# Mutating a minibinder against a DUF1569 domain-containing protein

The target was a DUF1569 domain-containing protein from Betaproteobacteria.

Target sequence: MTKRRLVLTGLGVSLLTAAGAVTYRKSTVVITSIPEMQAKLASLRLNKLASSSGWQPYKVFVHLAQSIEYSMTGYPEMKPAAFQKTAGSAAFYAFSVAGAMTHNLTEPIPGAPAIAESGDVNAGIDMLIAALQKFENHAGDIKPHFAYGSLSKAEFAQAHVMHIENHLKLIQTTQSVA

Starting binder sequence: GPTVLDRLLAFADLPLYNTLSVVSQYKRDNDDKGNDEAKKEAKEAEEEAFRIHRLMVRAAYAFFDILQSIA

Folding the sequences together gives this model.
Amino acid sequence: MTKRRLVLTGLGVSLLTAAGAVTYRKSTVVITSIPEMQAKLASLRLNKLASSSGWQPYKVFVHLAQSIEYSMTGYPEMKPAAFQKTAGSAAFYAFSVAGAMTHNLTEPIPGAPAIAESGDVNAGIDMLIAALQKFENHAGDIKPHFAYGSLSKAEFAQAHVMHIENHLKLIQTTQSVA
Amino acid sequence: GPTVLDRLLAFADLPLYNTLSVVSQYKRDNDDKGNDEAKKEAKEAEEEAFRIHRLMVRAAYAFFDILQSIA
Repeated sequence: MTKRRLVLTGLGVSLLTAAGAVTYRKSTVVITSIPEMQAKLASLRLNKLASSSGWQPYKVFVHLAQSIEYSMTGYPEMKPAAFQKTAGSAAFYAFSVAGAMTHNLTEPIPGAPAIAESGDVNAGIDMLIAALQKFENHAGDIKPHFAYGSLSKAEFAQAHVMHIENHLKLIQTTQSVA
Repeated sequence: GPTVLDRLLAFADLPLYNTLSVVSQYKRDNDDKGNDEAKKEAKEAEEEAFRIHRLMVRAAYAFFDILQSIA
């Protein structure tokens, strides 16, 4: 009886501490807006780009544009509903609290068509900027994410920006081009 | 800044830290009574806190592996 009370008190304090910490972090986290991300992407067009990931910059930008388009049209292959409601939901919440994603940077979207290994990088950047604009202007239903499930438009905007930023960590400017 | 894994492990440590703190106060409150029941209860609470901690750490690593697998 006393052992149970000691342990439950410790767990109760821990729960309150964790809830307070998560609430505080979520209220203070700042995630780049779509217009700010578009400006950052536009600035990359003036540069020669390299990638330290397994994908060349063109493929990265096209992959990111695909992900945004599917949020409006529907993802080709969905993870099971049980996964979306458990692991997927928990993952999105953790990323939104952190303000950043930590996923694998060379995983294609399940069921998506293959993307060329290289191409016109500026066209890829422009495609991504245009996809973000289309998402901003989209008045219709937002489709469920293949892993996270249903998100609000505001949540999906955050997901798109965090996804882009995670990939951009491995994109480097090497010199300016006119 | 701390990694996502570092943050998960910090949350996994909270039940242990707080339970041991509660047990320490309980020991102080009962120190001058010569109470073997209080010593037994404190020891059992500590053992349970360590069992819970091992489970929490396993869960943190499992969740981290899930995060790494989501595109």

All structures and effects on binding described here were computer predictions, not laboratory measurements.

## The binder's helices and C-terminal tail

The first candidate combined the binder mutations A45G and I70R and ranked worse than the starting design, which remained the baseline. In helix 2, A45 had rested against target K3 and L6, whereas glycine only grazed K3 and V7. In the tail, R70 traded isoleucine's contacts with target F83 and Y148 for H103, F146 and hydrogen bonds to H63 and H163. Lost nonpolar packing at either site may have outweighed the new bonds.

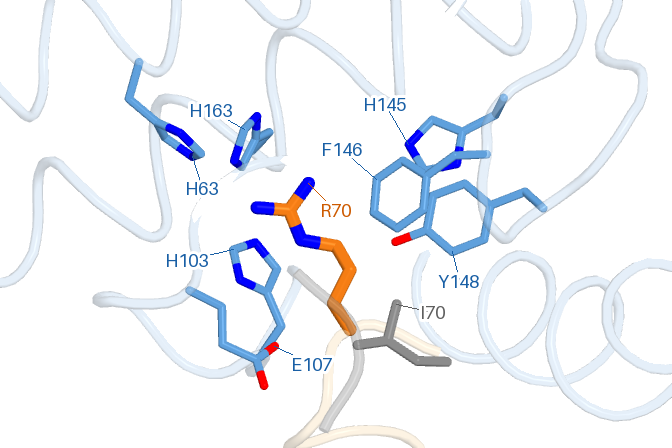
I70R near target H63, F146, Y148 and H163, with the old side chain in gray, the new one in orange and target residues in blue. In every panel, a dashed line is a polar contact in that particular model; the text follows the consensus of the predictions, so the two can differ.

P15A, in helix 1, brought a predicted gain and became the baseline. Proline had lain against target L11 and S14, which alanine hardly reached. Elsewhere, binder V4 gained target A94 and F95, and binder F11 gained target S14, while some other helix 1 contacts disappeared. Proline lacks the backbone NH used in helical hydrogen bonding, so replacing it may have let the helix settle more favorably.

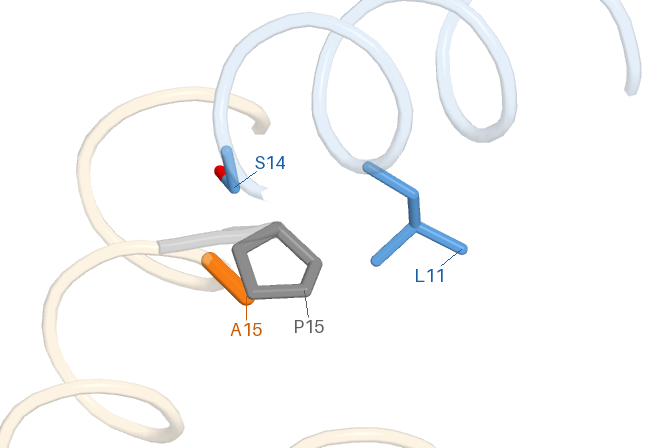
P15A beside target L11 and S14.

With Y26L, predicted binding was far weaker, and the mutation was discarded. The helix 1 tyrosine had touched target M1 and L6 and hydrogen-bonded to the M1 backbone. The leucine variant could not be placed reliably on the target, leaving no new contacts to explain the loss.

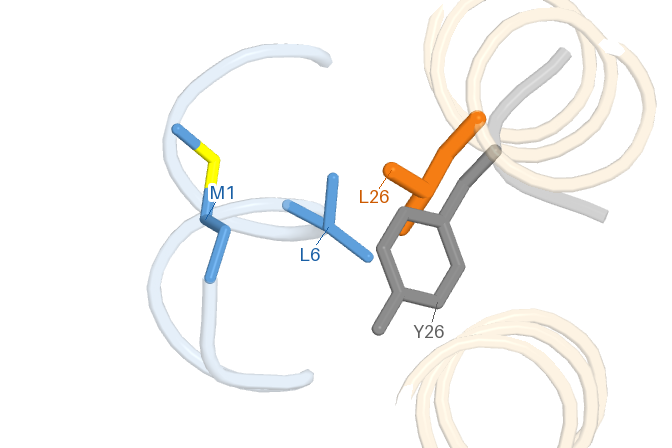
Y26L with target M1 and L6.

A candidate carrying F11Y, A45S and A71P ranked far worse and was dropped. Binder Y11 kept phenylalanine's contacts with target S14, L15 and A18, and P71 extended the tail's reach from target E107 to P108, I109 and F146. However, binder S45 lost target K3, and binder E41 lost its hydrogen bond to the K3 backbone. A polar serine may have disturbed that patch, though its effect was not isolated.

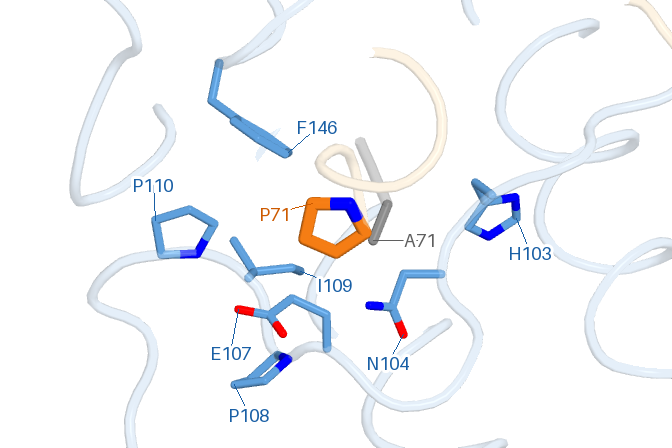
A71P among target E107, P108, I109 and F146.

Together, A15F and T19V were expected to hurt binding, so the baseline stood. On helix 1, F15 leaned on target V7 and L11, and V19 added target G10 to threonine's contact with V7. Further contacts formed, but binder I52 lost target L11 and binder I70 lost target Y148. The bulky ring may have competed with I52, gaining local contact at the expense of existing packing.

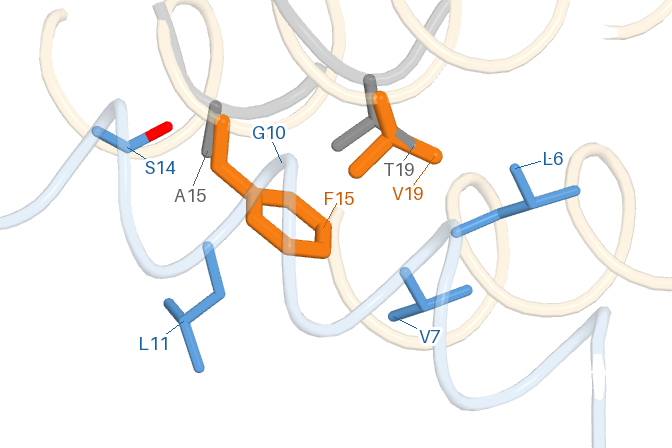
A15F and T19V near target V7, G10, L11 and S14.

Predicted binding was stronger with R7Y, D65K and L67I, and all three entered the baseline. Binder R7 had held a positive charge near the likewise positive target R25, while the neutral Y7 lay against target A98. In helix 2, I67 kept leucine's partners, target A91 and F95, and position 65 had no persistent contact in either form. Relief of charge repulsion was a plausible explanation, but the credit could not be assigned to one mutation.

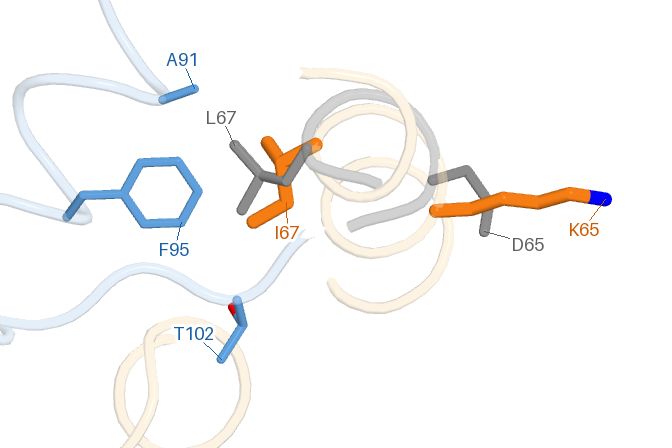
L67I and D65K, shown with target A91, F95 and T102.

The pairing of F64N with A71P ranked better and was carried forward. Neither residue at binder position 64 engaged the target consistently. A71 had only skimmed the surface, whereas P71 nestled against target E107, P108 and F146. At the chain's end, proline could plausibly supply a rigid nonpolar ring without interrupting a helix. This hinted that its companion mutations had caused the earlier loss, although F64N may have contributed here.

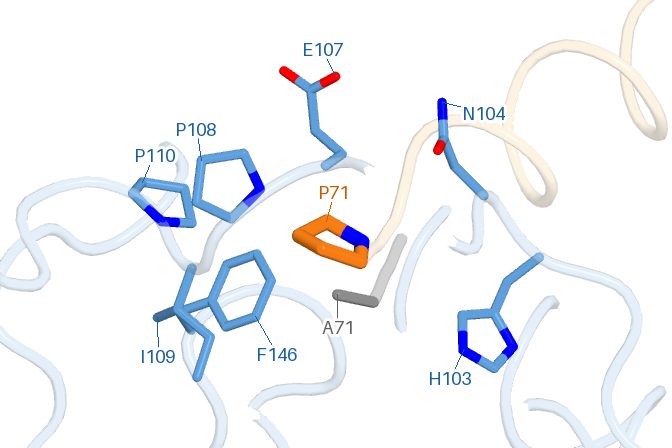
A71P beside target E107, P108 and F146.

N64D, I67Q and P71A produced a predicted loss and were not kept. Binder position 64 still had no regular partner. Q67 stayed against target A91 and F95 and added a hydrogen bond to the A91 backbone, while binder A71 retained only target E107. Placing an amide on a nonpolar patch and removing proline's packing were both possible costs.

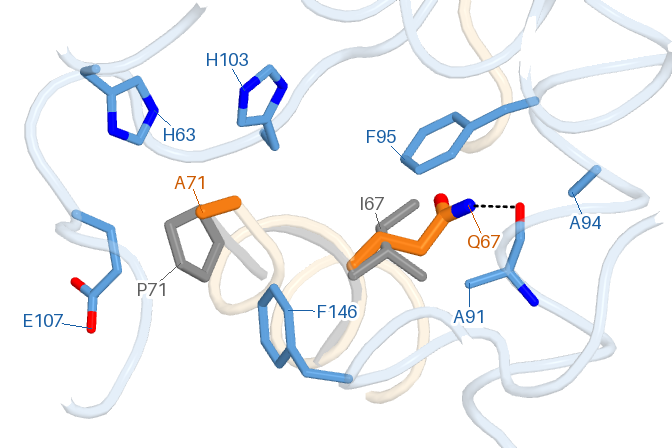
P71A and I67Q with target A91, F95, E107 and F146.

## The interface margins and the target's N-terminus

D13N with G34D left predicted binding about the same, and the baseline was retained. These binder positions, in helix 1 and the loop between the helices, made no lasting contact with the target before or after, consistent with their indifference to the shifted charge.

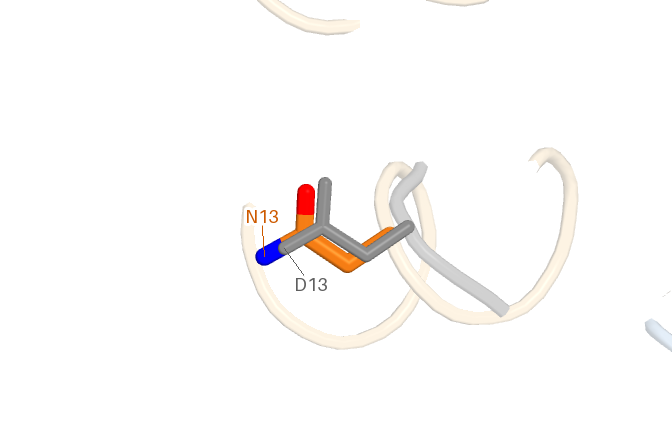
D13N, with no target residue near enough to be drawn.

Y26D ranked roughly level with the baseline and was not adopted. In this baseline, tyrosine had touched target T2 and L6. Aspartate kept L6 and hydrogen-bonded to the target's M1 backbone, so an aromatic ring appeared dispensable. Tyrosine and aspartate both offer a polar group that leucine lacks, which might explain the contrast with Y26L, though that mutation was made on an earlier baseline.

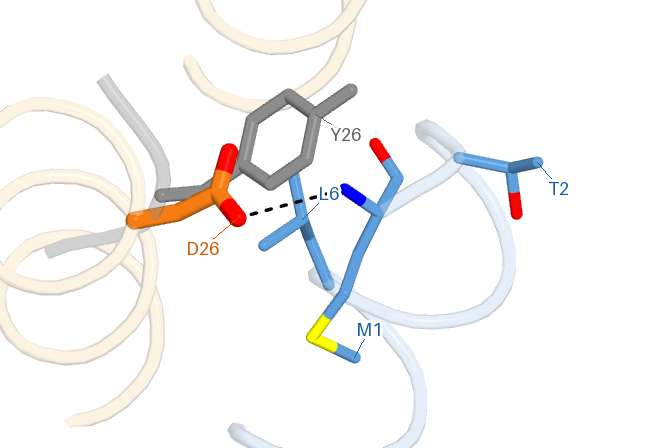
Y26D next to target M1, T2 and L6.

E41D, in helix 2, was expected neither to help nor to hurt, and glutamate stayed. The shorter aspartate still reached target T2 but lost the hydrogen bond to the target's K3 backbone. That bond therefore seemed to matter little by itself, and its loss was unlikely to be the whole explanation for the candidate containing A45S.

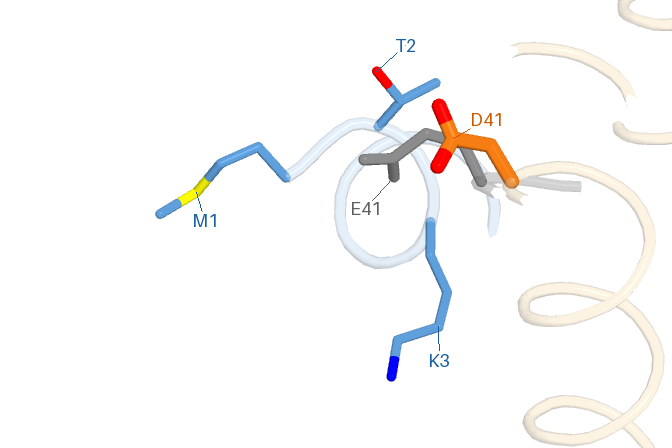
E41D alongside target M1, T2 and K3.

## The face of helix 1 and neighboring helix 2

For V4A, near the start of helix 1, predicted binding was weaker, so valine was retained. It had spanned target A94 and F95, whereas alanine reached only A94. A new contact between binder Y7 and target R25 apparently did not compensate. The branched side chain probably covered nonpolar surface that a lone methyl group could not.

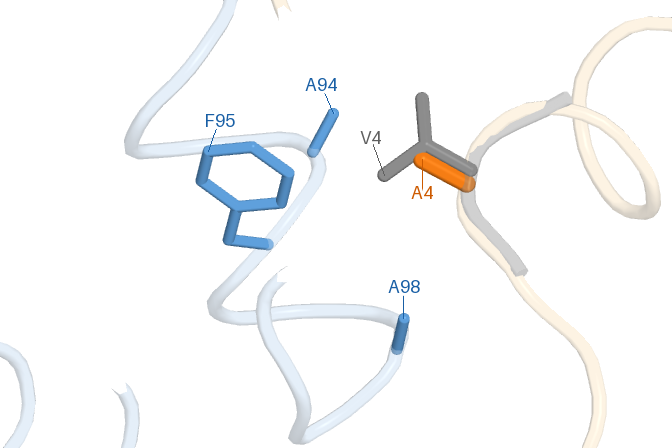
V4A facing target A94, F95 and A98.

The candidate with F11M, A15Q and N18L ranked worse and was set aside. Binder F11 had covered target S14, L15 and A18, but methionine kept only A18, and binder Q15 made as little contact as alanine. Binder L18 touched target V13 and S14, giving up asparagine's contact with G10 and hydrogen bond to S14. The backbone of binder L14 also lost its bond to that serine. Both thinner packing and the loss of polar partners for the serine may have mattered.

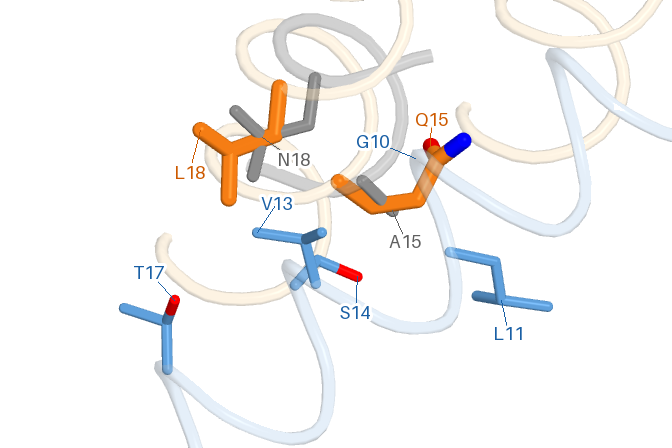
N18L and A15Q near target G10, L11, V13 and S14.

A15V made no appreciable difference to predicted binding, and alanine remained. Valine sat more fully against target L11 and S14, but binder I52 lost target L11, as it had in the candidate containing A15F. The two effects may have cancelled, with binder positions 15 and 52 vying for the same leucine.

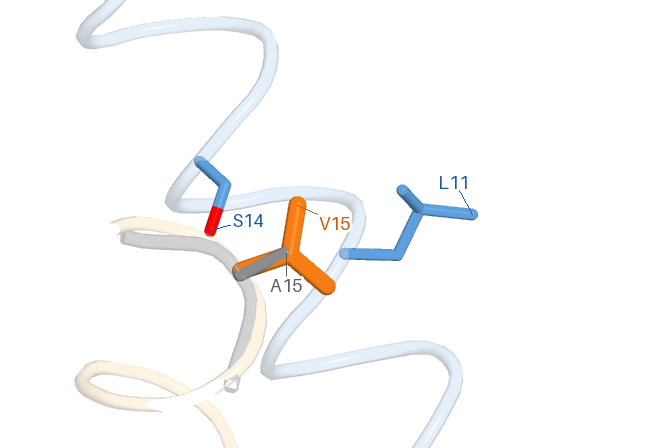
A15V beside target L11 and S14.

A large predicted loss followed V4R, which was rejected. Arginine kept target F95 and formed a hydrogen bond to T102, but gave up A94. Binder T3 also lost target T102, and binder Y7 lost target A98. Taken with V4A, this suggested that the site suited a medium-sized nonpolar residue, with alanine too short and the long, charged arginine disruptive to its neighbors.

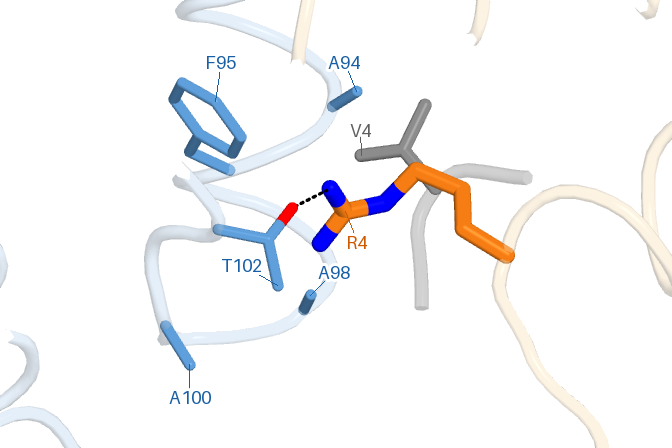
V4R among target A94, F95, A98 and T102.

With H53Y, the ranking scarcely moved and the baseline stayed. Neither histidine nor tyrosine at this helix 2 position maintained contact with the target, so the new ring presumably had little to contribute.

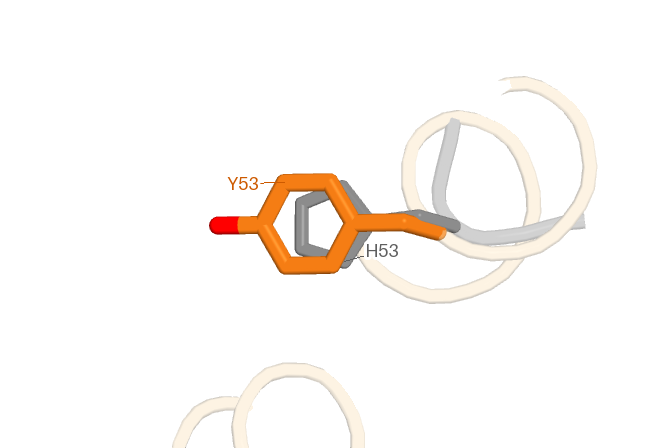
H53Y, with no target residue within drawing distance.

Combining Y7F, A15P and A45Y made predicted binding far weaker, and none was kept. Binder F7 touched target R25 as well as A98, and P15 again rested on target L11 and S14. Binder Y45 held target K3 but lost L6. Along helix 1, F11, N18 and V22 lost target S14, G10 and T9, respectively. Restoring proline undid an earlier predicted gain, and tyrosine may have been too large for position 45, but their shares could not be separated.

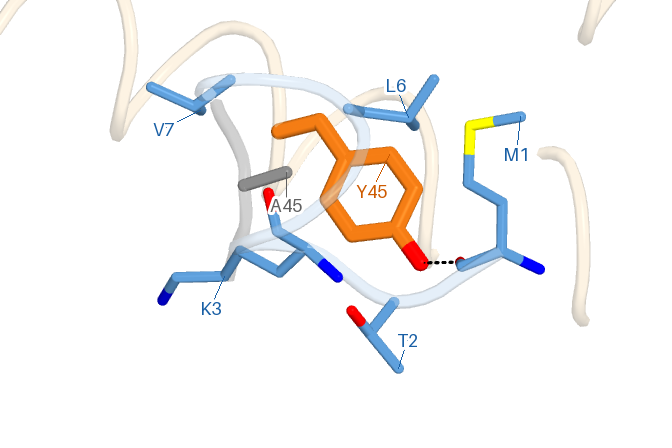
A45Y near target K3, L6 and V7.

## The interface as a whole

The best design carried R7Y, P15A, F64N, D65K, L67I and A71P. It ranked far better than the starting binder, and its interface was predicted with confidence.

Final binder sequence: GPTVLDYLLAFADLALYNTLSVVSQYKRDNDDKGNDEAKKEAKEAEEEAFRIHRLMVRAAYAFNKIIQSIP

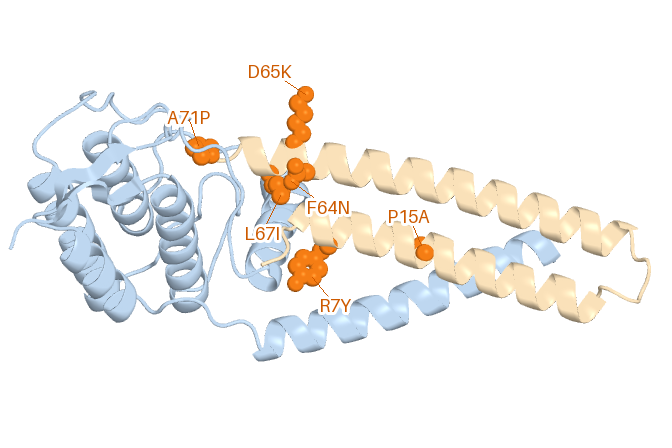
The final complex, with the target in pale blue, the binder in pale orange and side chains that differ from the start as orange spheres.

On binder helix 1, the predictions favored valine at position 4 against target A94 and F95, and a small residue such as alanine or valine at position 15. Single mutations supported both preferences, and also suggested a hydrogen-bonding side chain at position 26. Evidence from combined mutations pointed to an uncharged residue at position 7 near target R25, an aromatic ring at 11, and a polar partner for target S14 at 18.

On helix 2 and the tail, the favored designs had alanine at 45 against target K3 and L6, a nonpolar residue at 67 against target A91 and F95, isoleucine at 70 against target F83 and Y148, and proline at 71 against target E107, P108 and F146. None of these was varied alone. Binder V22, V23, I52, F63 and I66 supplied further nonpolar contacts but were never mutated.

The predictions argued against alanine or arginine at binder position 4, proline at 15 and leucine at 26. Less directly, they discouraged glycine, serine or tyrosine at 45, bulky residues at 15, and giving up established nonpolar packing for new hydrogen bonds.